Student: The target is a fungal cytochrome c oxidase subunit, with this sequence: MSDIKIETAPFDARFPHTNQTKHCWQNYVDYNKCITKNGEDFPACQQFFKAYRSLCPAEWTTKWDDAKDNGVLPFNLKP

The starting nanobody, numbered sequentially along its chain, is: EVQLVESGGGVVQPGGSLRLSCVASRIISEFSMFAWYRQTPGNQRDWLATIVMVDYTFYADSVKGRFTVSRDNAKNTVYLQMNSLRPEDTALYYCRDLFDNYWGQGTLVTVSS

Computed backbone of the complex, before any changes:
């Protein structure tokens, strides 16, 4: 049984895990779009939260959250 | 630690185009997050565009459809392609490394008839 979603290695900017990085980012985006549409307490959004918290280094999500809070990463704007 | 140098600014007529470059002093990783801002005298810096990874881009409504942010990691460079320029786009343009919170010195764009 392989547990390919569990990767807790320290981030190394020179050698990012491209598929895991993309998977991490996609769940972060899906969470933020979900709560923007439905509200922060909407239960169905929590699947994305749990996924990105498992997949993403905390340092990345902190920086993405800071960018979001500063209005430079708007998930409620059209693409 | 990281230095960012913008270039490509200049004087252009309305309806014209410019491409700005932002060269980073360190290797740009795939997960890096960069943004472009502009500033007119007496005002706060206005956010214009953000690029995350190679193909996730976000734009302010005022420039969507006219400006395109992109990156070339082999050259450690982030670009801002500006088309259909208007006099109100006249400003000092800055790039910013959103991960390490560094700013460039800015490059001046003047759009005048």
């Amino acid at each position: 049984m392989s547990d390919i979603k569990i990767e807790t290695a320290p981030f190394d900017a020179r050698f990012p895990h491209t598929n895991q990085t993309k998977h991490c980012w996609q769940n972060y985006v899906d969470y933020n779009k979900c709560i923007t549409k439905n509200g922060e307490d909407f239960p169905a959004c929590q699947q994305f939260f749990k996924a990105y918290r498992s997949l993403c280094p905390a340092e990345w999500t902190t920086k993405w959250d800071d960018a979001k809070d500063n209005g430079v990463l708007p998930f409620n704007l059209k693409p | 630690e990281v230095q960012l140098v913008e270039s490509g600014g200049g004087v252009v007529q309305p309806g014209g185009s410019l491409r700005l470059s932002c060269v980073a002093s360190r290797i740009i990783s795939e997960f890096s997050m960069f943004a472009w801002y502009r500033q007119t005298p007496g005002n706060q810096r206005d956010w214009l565009a953000t690029i995350v990874m190679v193909d996730y881009t976000f734009y302010a409504d005022s420039v969507k459809g006219r400006f395109t942010v992109s990156r070339d990691n082999a050259k450690n460079t982030v670009y801002l392609q500006m088309n259909s320029l208007r006099p109100e786009d006249t400003a000092l343009y800055y790039c910013r490394d959103l991960f390490d919170n560094y700013w460039g010195q800015g490059t001046l764009v003047t759009v005048s008839s």

The structures and binding effects here are all model predictions, and experiments might show something different.

The first candidate carries Y56F in the binder's CDR2, where the tyrosine rests against the target's W25. What does removing its hydroxyl do?

Tutor: It is predicted to be harmless, with no real gain, so the starting design remains the incumbent, the best so far. F56 still lies against W25, which suggests that the ring is what makes this contact.

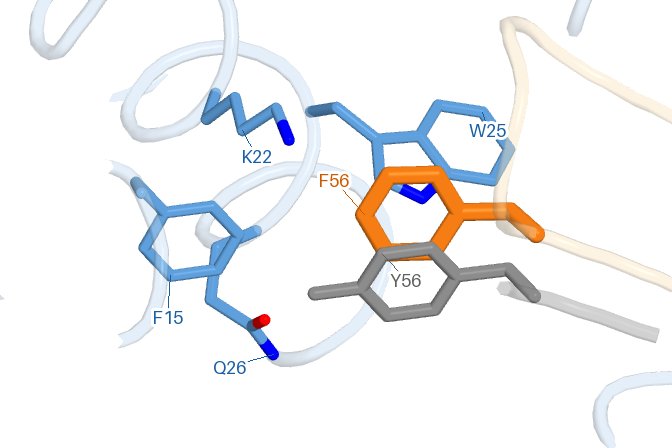
Y56F is shown near the target's F15, K22, W25 and Q26, with the old side chain gray, the new one orange and target residues blue. Dashes in these pictures mark polar contacts in a single prediction; the text follows the consensus of the predictions, so the two can differ.

Student: In CDR3, the binder's F99 lies against the target's W60, K63 and W64, and its backbone hydrogen-bonds to K63. What about F99D?

Tutor: Predicted affinity is about level, and the incumbent stays. D99 only grazes K63 and leaves both tryptophans. The contacts do not explain why losing that packing costs so little.

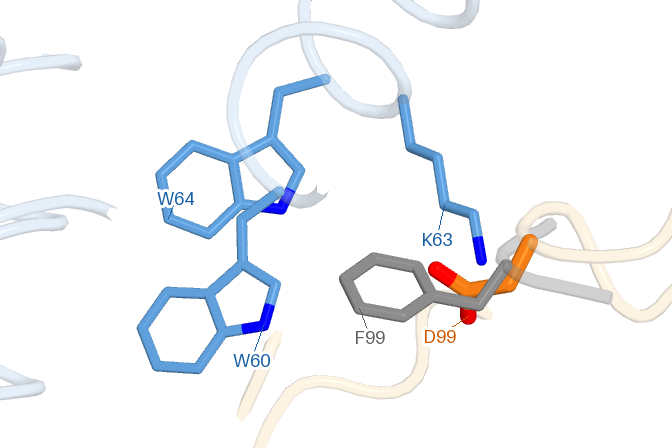
F99D is shown with the target's W60, K63 and W64.

Student: And if that same phenylalanine takes a positive charge, with F99R?

Tutor: This too is predicted to be tolerated, without displacing the incumbent. R99 keeps the backbone hydrogen bond to K63 but loses the packing. The binder also shifts on the target, so the result may reflect a different fit more than any liking for arginine.

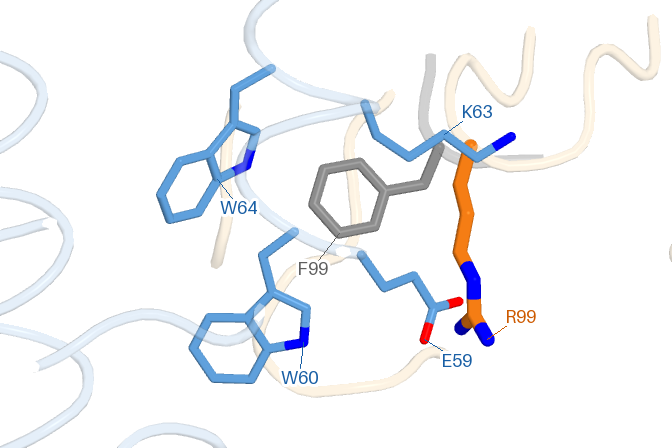
F99R is shown with the target's E59, W60, K63 and W64.

Student: The binder's V52, in CDR2, touches W25 on a target helix. How does V52S fare?

Tutor: It is far less likely to bind, by the model, and is dropped. No reliable bound arrangement emerges, so there are no new contacts to read. Serine is smaller and polar, and probably covers the tryptophan's broad face poorly.

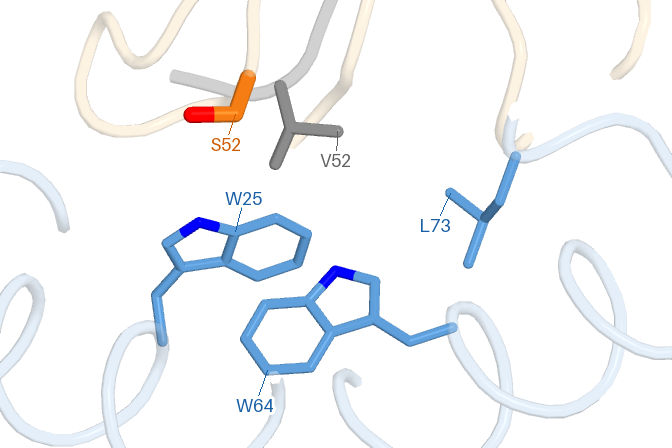
V52S is shown with the target's W25, W64 and L73.

Student: In CDR1, the binder's F31 sits against the target's T21 and W60. What happens with F31V?

Tutor: Predicted affinity rises, and this candidate becomes the incumbent. V31 reaches the same target residues, while its neighbor E30 now touches T21 and hydrogen-bonds to it. A compact nonpolar side chain may let the loop settle closer than the ring allows.

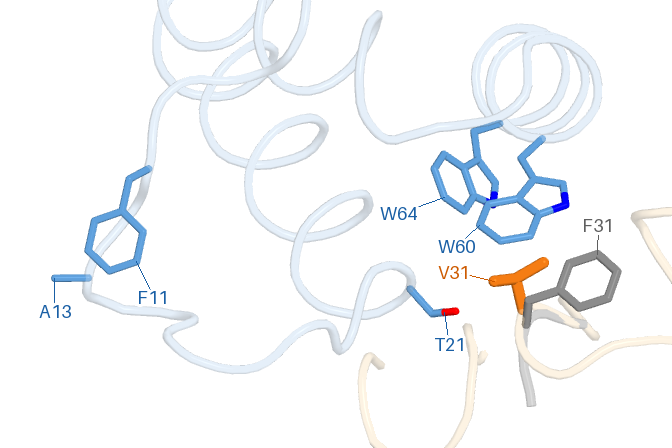
F31V is shown with the target's F11, A13, T21, W60 and W64.

Student: F34, also in CDR1, has no lasting contact with the target. What does F34M do?

Tutor: It comes out level in the prediction and is not kept. M34 makes no lasting contact either. Elsewhere, the binder's Y56 picks up the target's V29 and E30 loses its hydrogen bond to T21, changes that may offset each other.

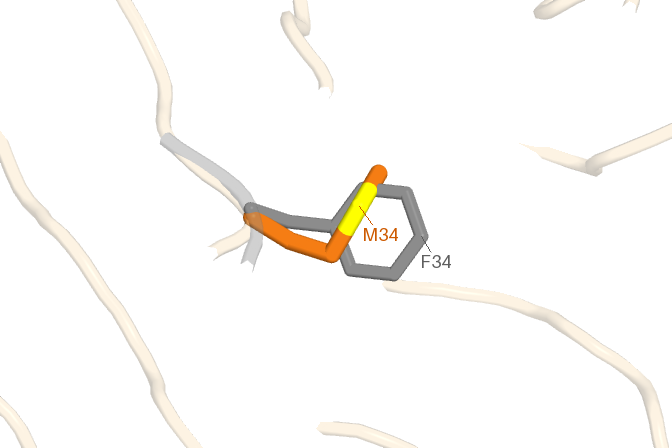
F34M is shown with the old binder laid onto the new pose and no target residue close enough to draw.

Student: In the incumbent, M53 of CDR2 lies across the target's T21 and W25. What about M53I?

Tutor: That is predicted to be very damaging. I53 keeps T21 but trades W25 for W64, and added contact between the binder's M33 and the target's L73 does not compensate. Both side chains are hydrophobic, so shape is the likely issue: methionine's flexible chain can reach along W25, whereas isoleucine is shorter and branches near the backbone.

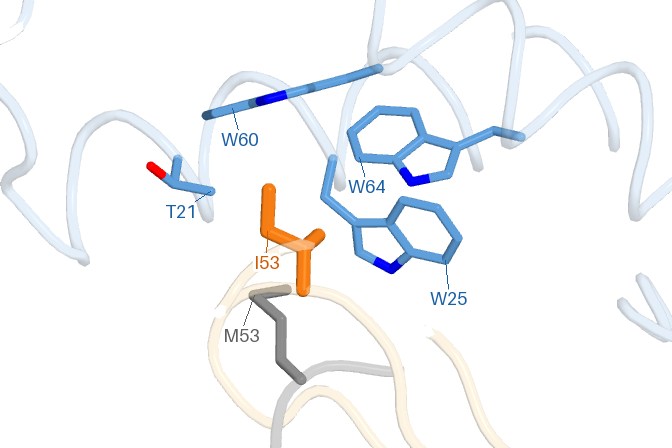
M53I is shown with the target's T21, W25, W60 and W64.

Student: The binder's L98, in CDR3, presses on V72 in a target loop. How does L98A compare?

Tutor: It comes out ahead in the prediction and becomes the incumbent, carrying F31V with it. A98 hardly reaches V72, but the binder's T50 now packs there, M33 gains contact with L73, and Y56 meets V29. The binder's F58 leaves W25, and F99 loses its backbone bond to K63. Removing bulk may let the surrounding surface seat better.

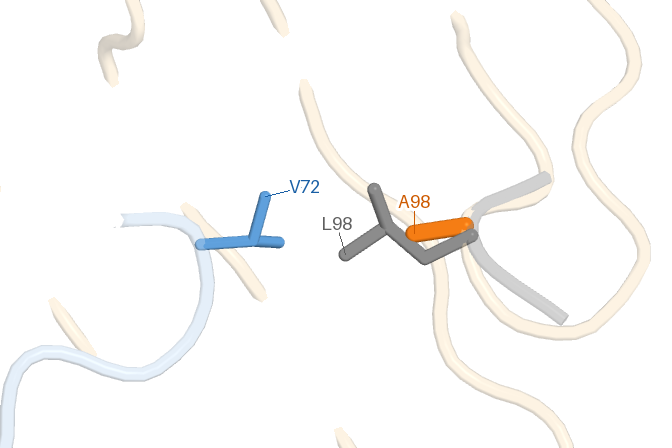
L98A is shown beside the target's V72, with the old binder laid onto the new pose.

Student: Back at the binder's V52, which rests on W25, what does V52L do?

Tutor: Predicted affinity falls, so valine stays. L52 touches the target's L73 instead of W25. The backbone of the binder's V31 gains a hydrogen bond to W64, but E30 loses its bond to T21, M53 comes away from T21, and Y56 loses a bond that the incumbent makes to the target's K33. Nonpolar character seems insufficient here, and the longer side chain probably disturbs the fit.

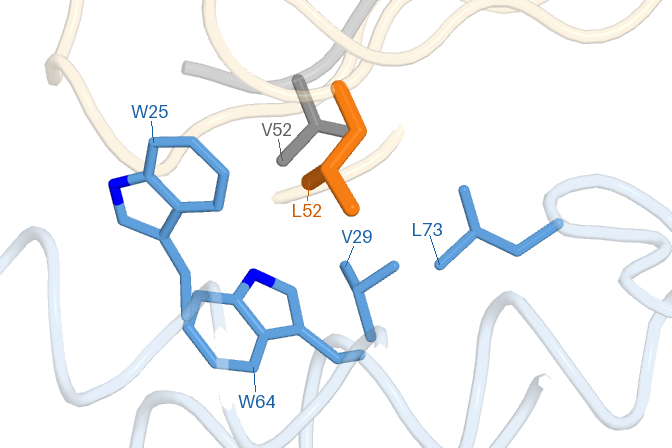
V52L is shown with the target's W25, V29, W64 and L73.

Student: The incumbent's V31 now rests on the target's W60. What comes of V31N?

Tutor: The substitution is predicted to be very harmful. N31 touches W60 and W64 and even hydrogen-bonds to W64, while the binder's M53 gains W64 and F58 regains W25. However, M33 loses W64, and Y56 loses both V29 and K33. The polar amide may pull the interface into a poorer arrangement, so a new hydrogen bond need not be a net gain.

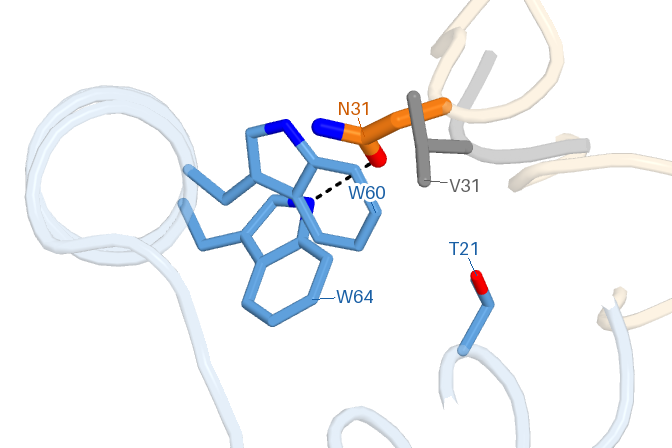
V31N is shown with the target's T21, W60 and W64.

Student: The binder's F99 still covers W60, K63 and W64. What about F99M?

Tutor: This candidate is less likely to bind, by the model. M99 keeps K63 and W64 but misses W60. The binder's framework residue K64 also loses its hydrogen bond to the backbone of the target's K78 and its contact with P79. In this incumbent, the ring's fit across the tryptophans may matter more than it does in the starting design.

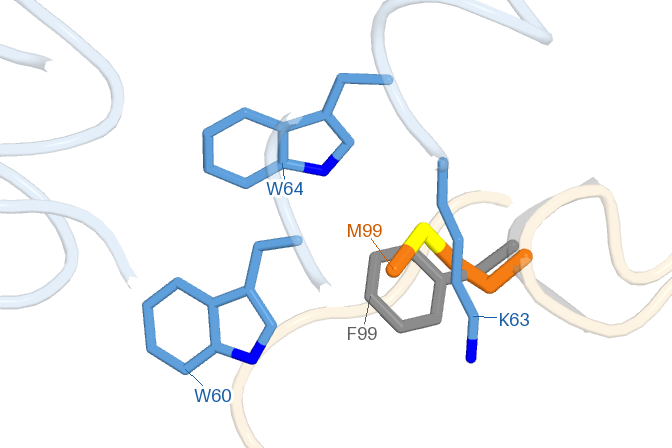
F99M is shown with the target's W60, K63 and W64.

Student: V54, in the binder's CDR2, makes no persistent contact with the target. What does V54E do?

Tutor: It is predicted to be advantageous, and joins F31V and L98A in a new incumbent. E54 makes no persistent contact either, and E30 loses its hydrogen bond to T21, so the contacts do not account for the gain. Glutamate might suit a solvent-facing position better than valine, but that is a guess.

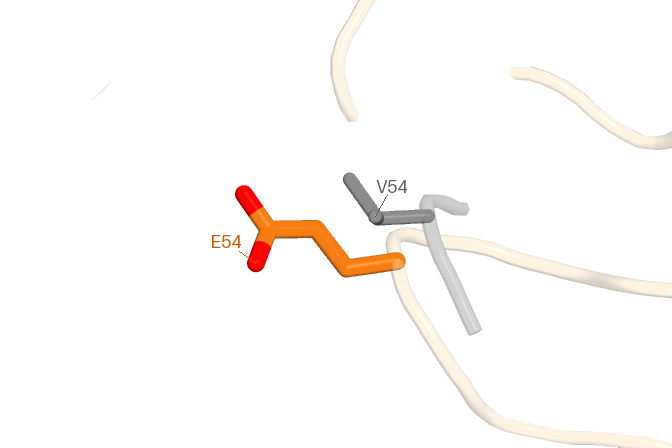
V54E is shown with no target residue near enough to draw.

Student: Suppose F99, against W60, K63 and W64, takes a larger ring with F99W?

Tutor: It comes out behind in the prediction. W99 keeps those partners and restores the backbone bond to K63, and F58 regains W25. Yet M53 loses the target's K22, and Y56 loses V29 and K33. The extra bulk may tilt the binder at the expense of CDR2.

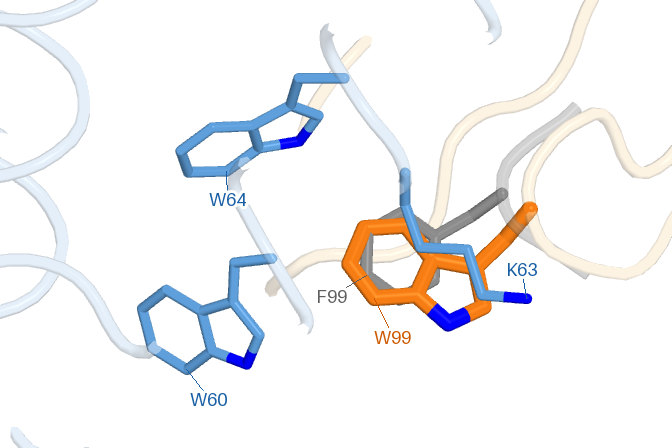
F99W is shown with the target's W60, K63 and W64.

Student: V31I adds a single carbon to the binder's valine that touches W60. What is the effect?

Tutor: Predicted affinity falls sharply, and the model cannot place the binder with confidence. The site may need a close match in shape, though simple crowding is an incomplete explanation, since the starting design accommodates phenylalanine there.

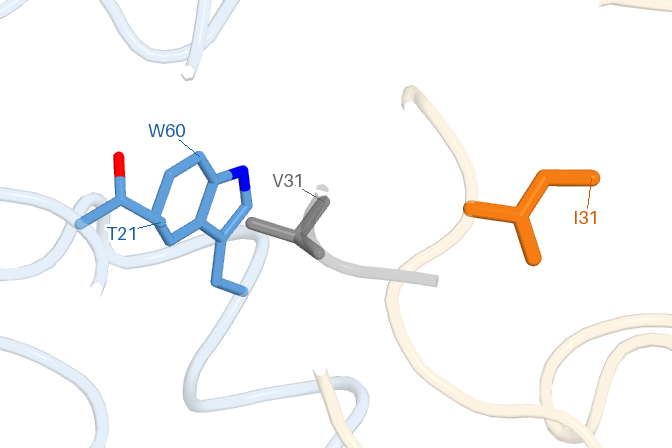
V31I is shown near the target's T21 and W60, with the variant laid onto the earlier design's pose.

Student: The binder's A35, in CDR1, only brushes the target's V72. How does A35D fare?

Tutor: It is predicted to be severely damaging, with no dependable pose. A larger, charged group probably has little room or access to water beside that nonpolar valine.

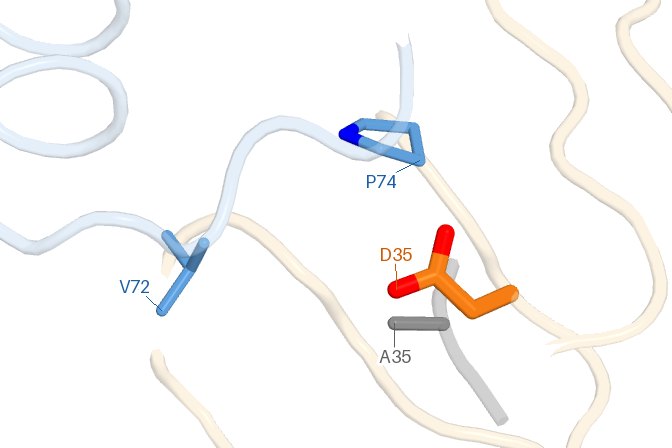
A35D is shown with the target's V72 and P74.

Student: What about F99K, in place of the ring that spans W60, K63 and W64?

Tutor: That candidate is much less likely to bind, by the model. K99 touches only K63, and the binder's D100 loses its salt bridge to that lysine. Y56 loses V29 and K33, although E30 regains its bond to T21 and F58 returns to W25. Uncovering the tryptophans and disturbing the charge pair may both contribute. Arginine's neutral result comes from the starting design and a shifted pose, so it is a poor guide here.

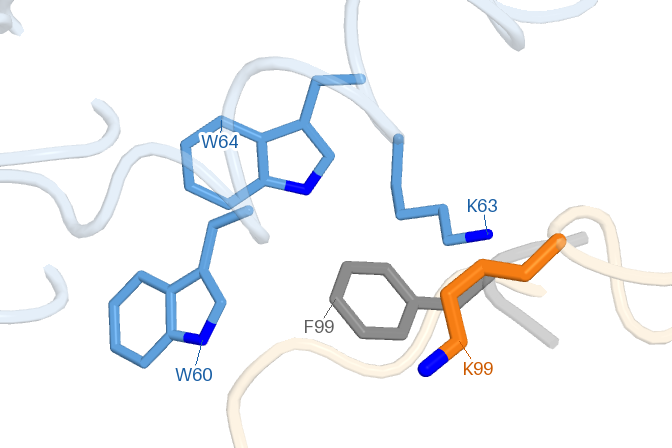
F99K is shown with the target's W60, K63 and W64.

Student: And V52N, at the binder's valine against W25?

Tutor: It comes out far behind in the prediction, and no convincing complex forms. Together with serine and leucine, this suggests that the site wants both valine's nonpolar surface and its compact shape.

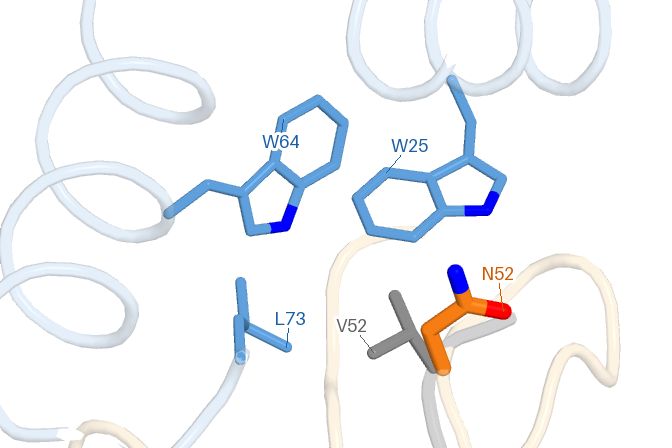
V52N is shown near the target's W25, W64 and L73, with the variant laid onto the earlier design's pose.

Student: A35N puts an uncharged amide where the binder's alanine grazes V72. What happens?

Tutor: It is predicted to be very harmful, again leaving the pose uncertain. Charge alone therefore seems not to explain the aspartate result. Size or polarity could be responsible, and these substitutions do not separate them.

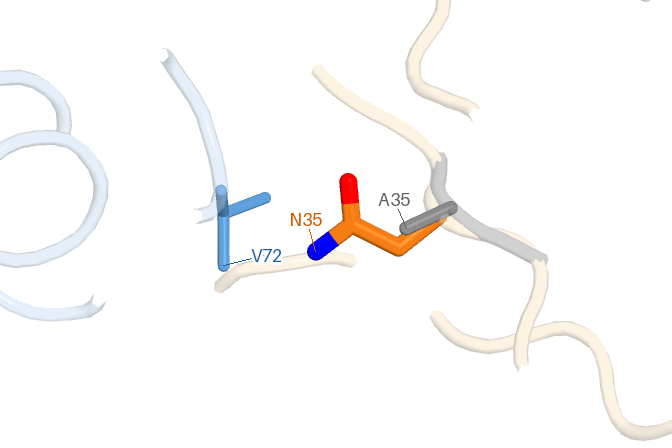
A35N is shown near the target's V72, with the variant laid onto the earlier design's pose.

Student: What does F99E do to the binder's ring contact with W60, K63 and W64?

Tutor: Predicted affinity falls steeply, and no trustworthy pose is found. Glutamate could in principle pair with K63, but it probably cannot replace the ring against the tryptophans. Aspartate is tolerated in the starting design, so the surrounding sequence may matter, though the two acids are never compared in the same incumbent.

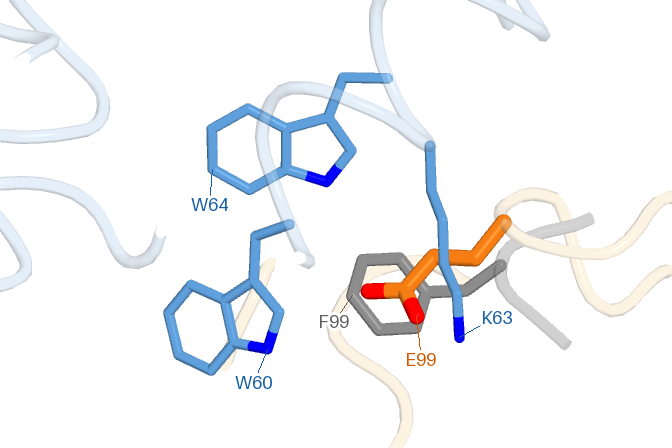
F99E is shown with the target's W60, K63 and W64.

Student: Which design is best overall?

Tutor: The incumbent with F31V, L98A and V54E comes out far ahead of the start in the prediction, with a confidently modelled interface. Its sequence is: EVQLVESGGGVVQPGGSLRLSCVASRIISEVSMFAWYRQTPGNQRDWLATIVMEDYTFYADSVKGRFTVSRDNAKNTVYLQMNSLRPEDTALYYCRDAFDNYWGQGTLVTVSS

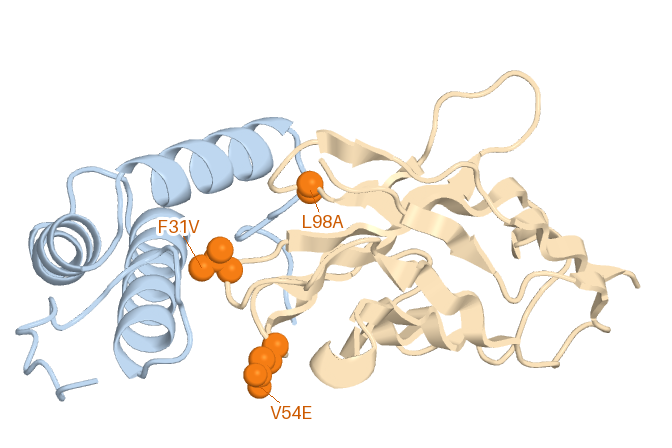
The final complex is shown with the target pale blue, the binder pale orange and the side chains that differ from the start as orange spheres.

Student: So what does this target want from a binder?

Tutor: The predictions favor nonpolar side chains closely fitted to its helical tryptophans. The target's W25 takes the binder's compact V52, flexible M53 and an aromatic ring at 56, where tyrosine also reaches V29 and hydrogen-bonds to K33. The target's W60 and W64 are covered between them by the binder's V31, M33 and F99, with D100 pairing with K63 alongside.

The target's loop from V72 to P79 meets the binder's M33, W47, T50, F58 and K64, though none of these is varied. Near V72 the predictions favor alanine at binder positions 35 and 98, and just off the interface they favor glutamate at 54.

They argue against polar residues at binder positions 31, 35 and 52, and against even modest changes of shape at 31, 52 and 53. Once the other substitutions are in place, phenylalanine is favored at 99 over every replacement tried, especially the charged ones.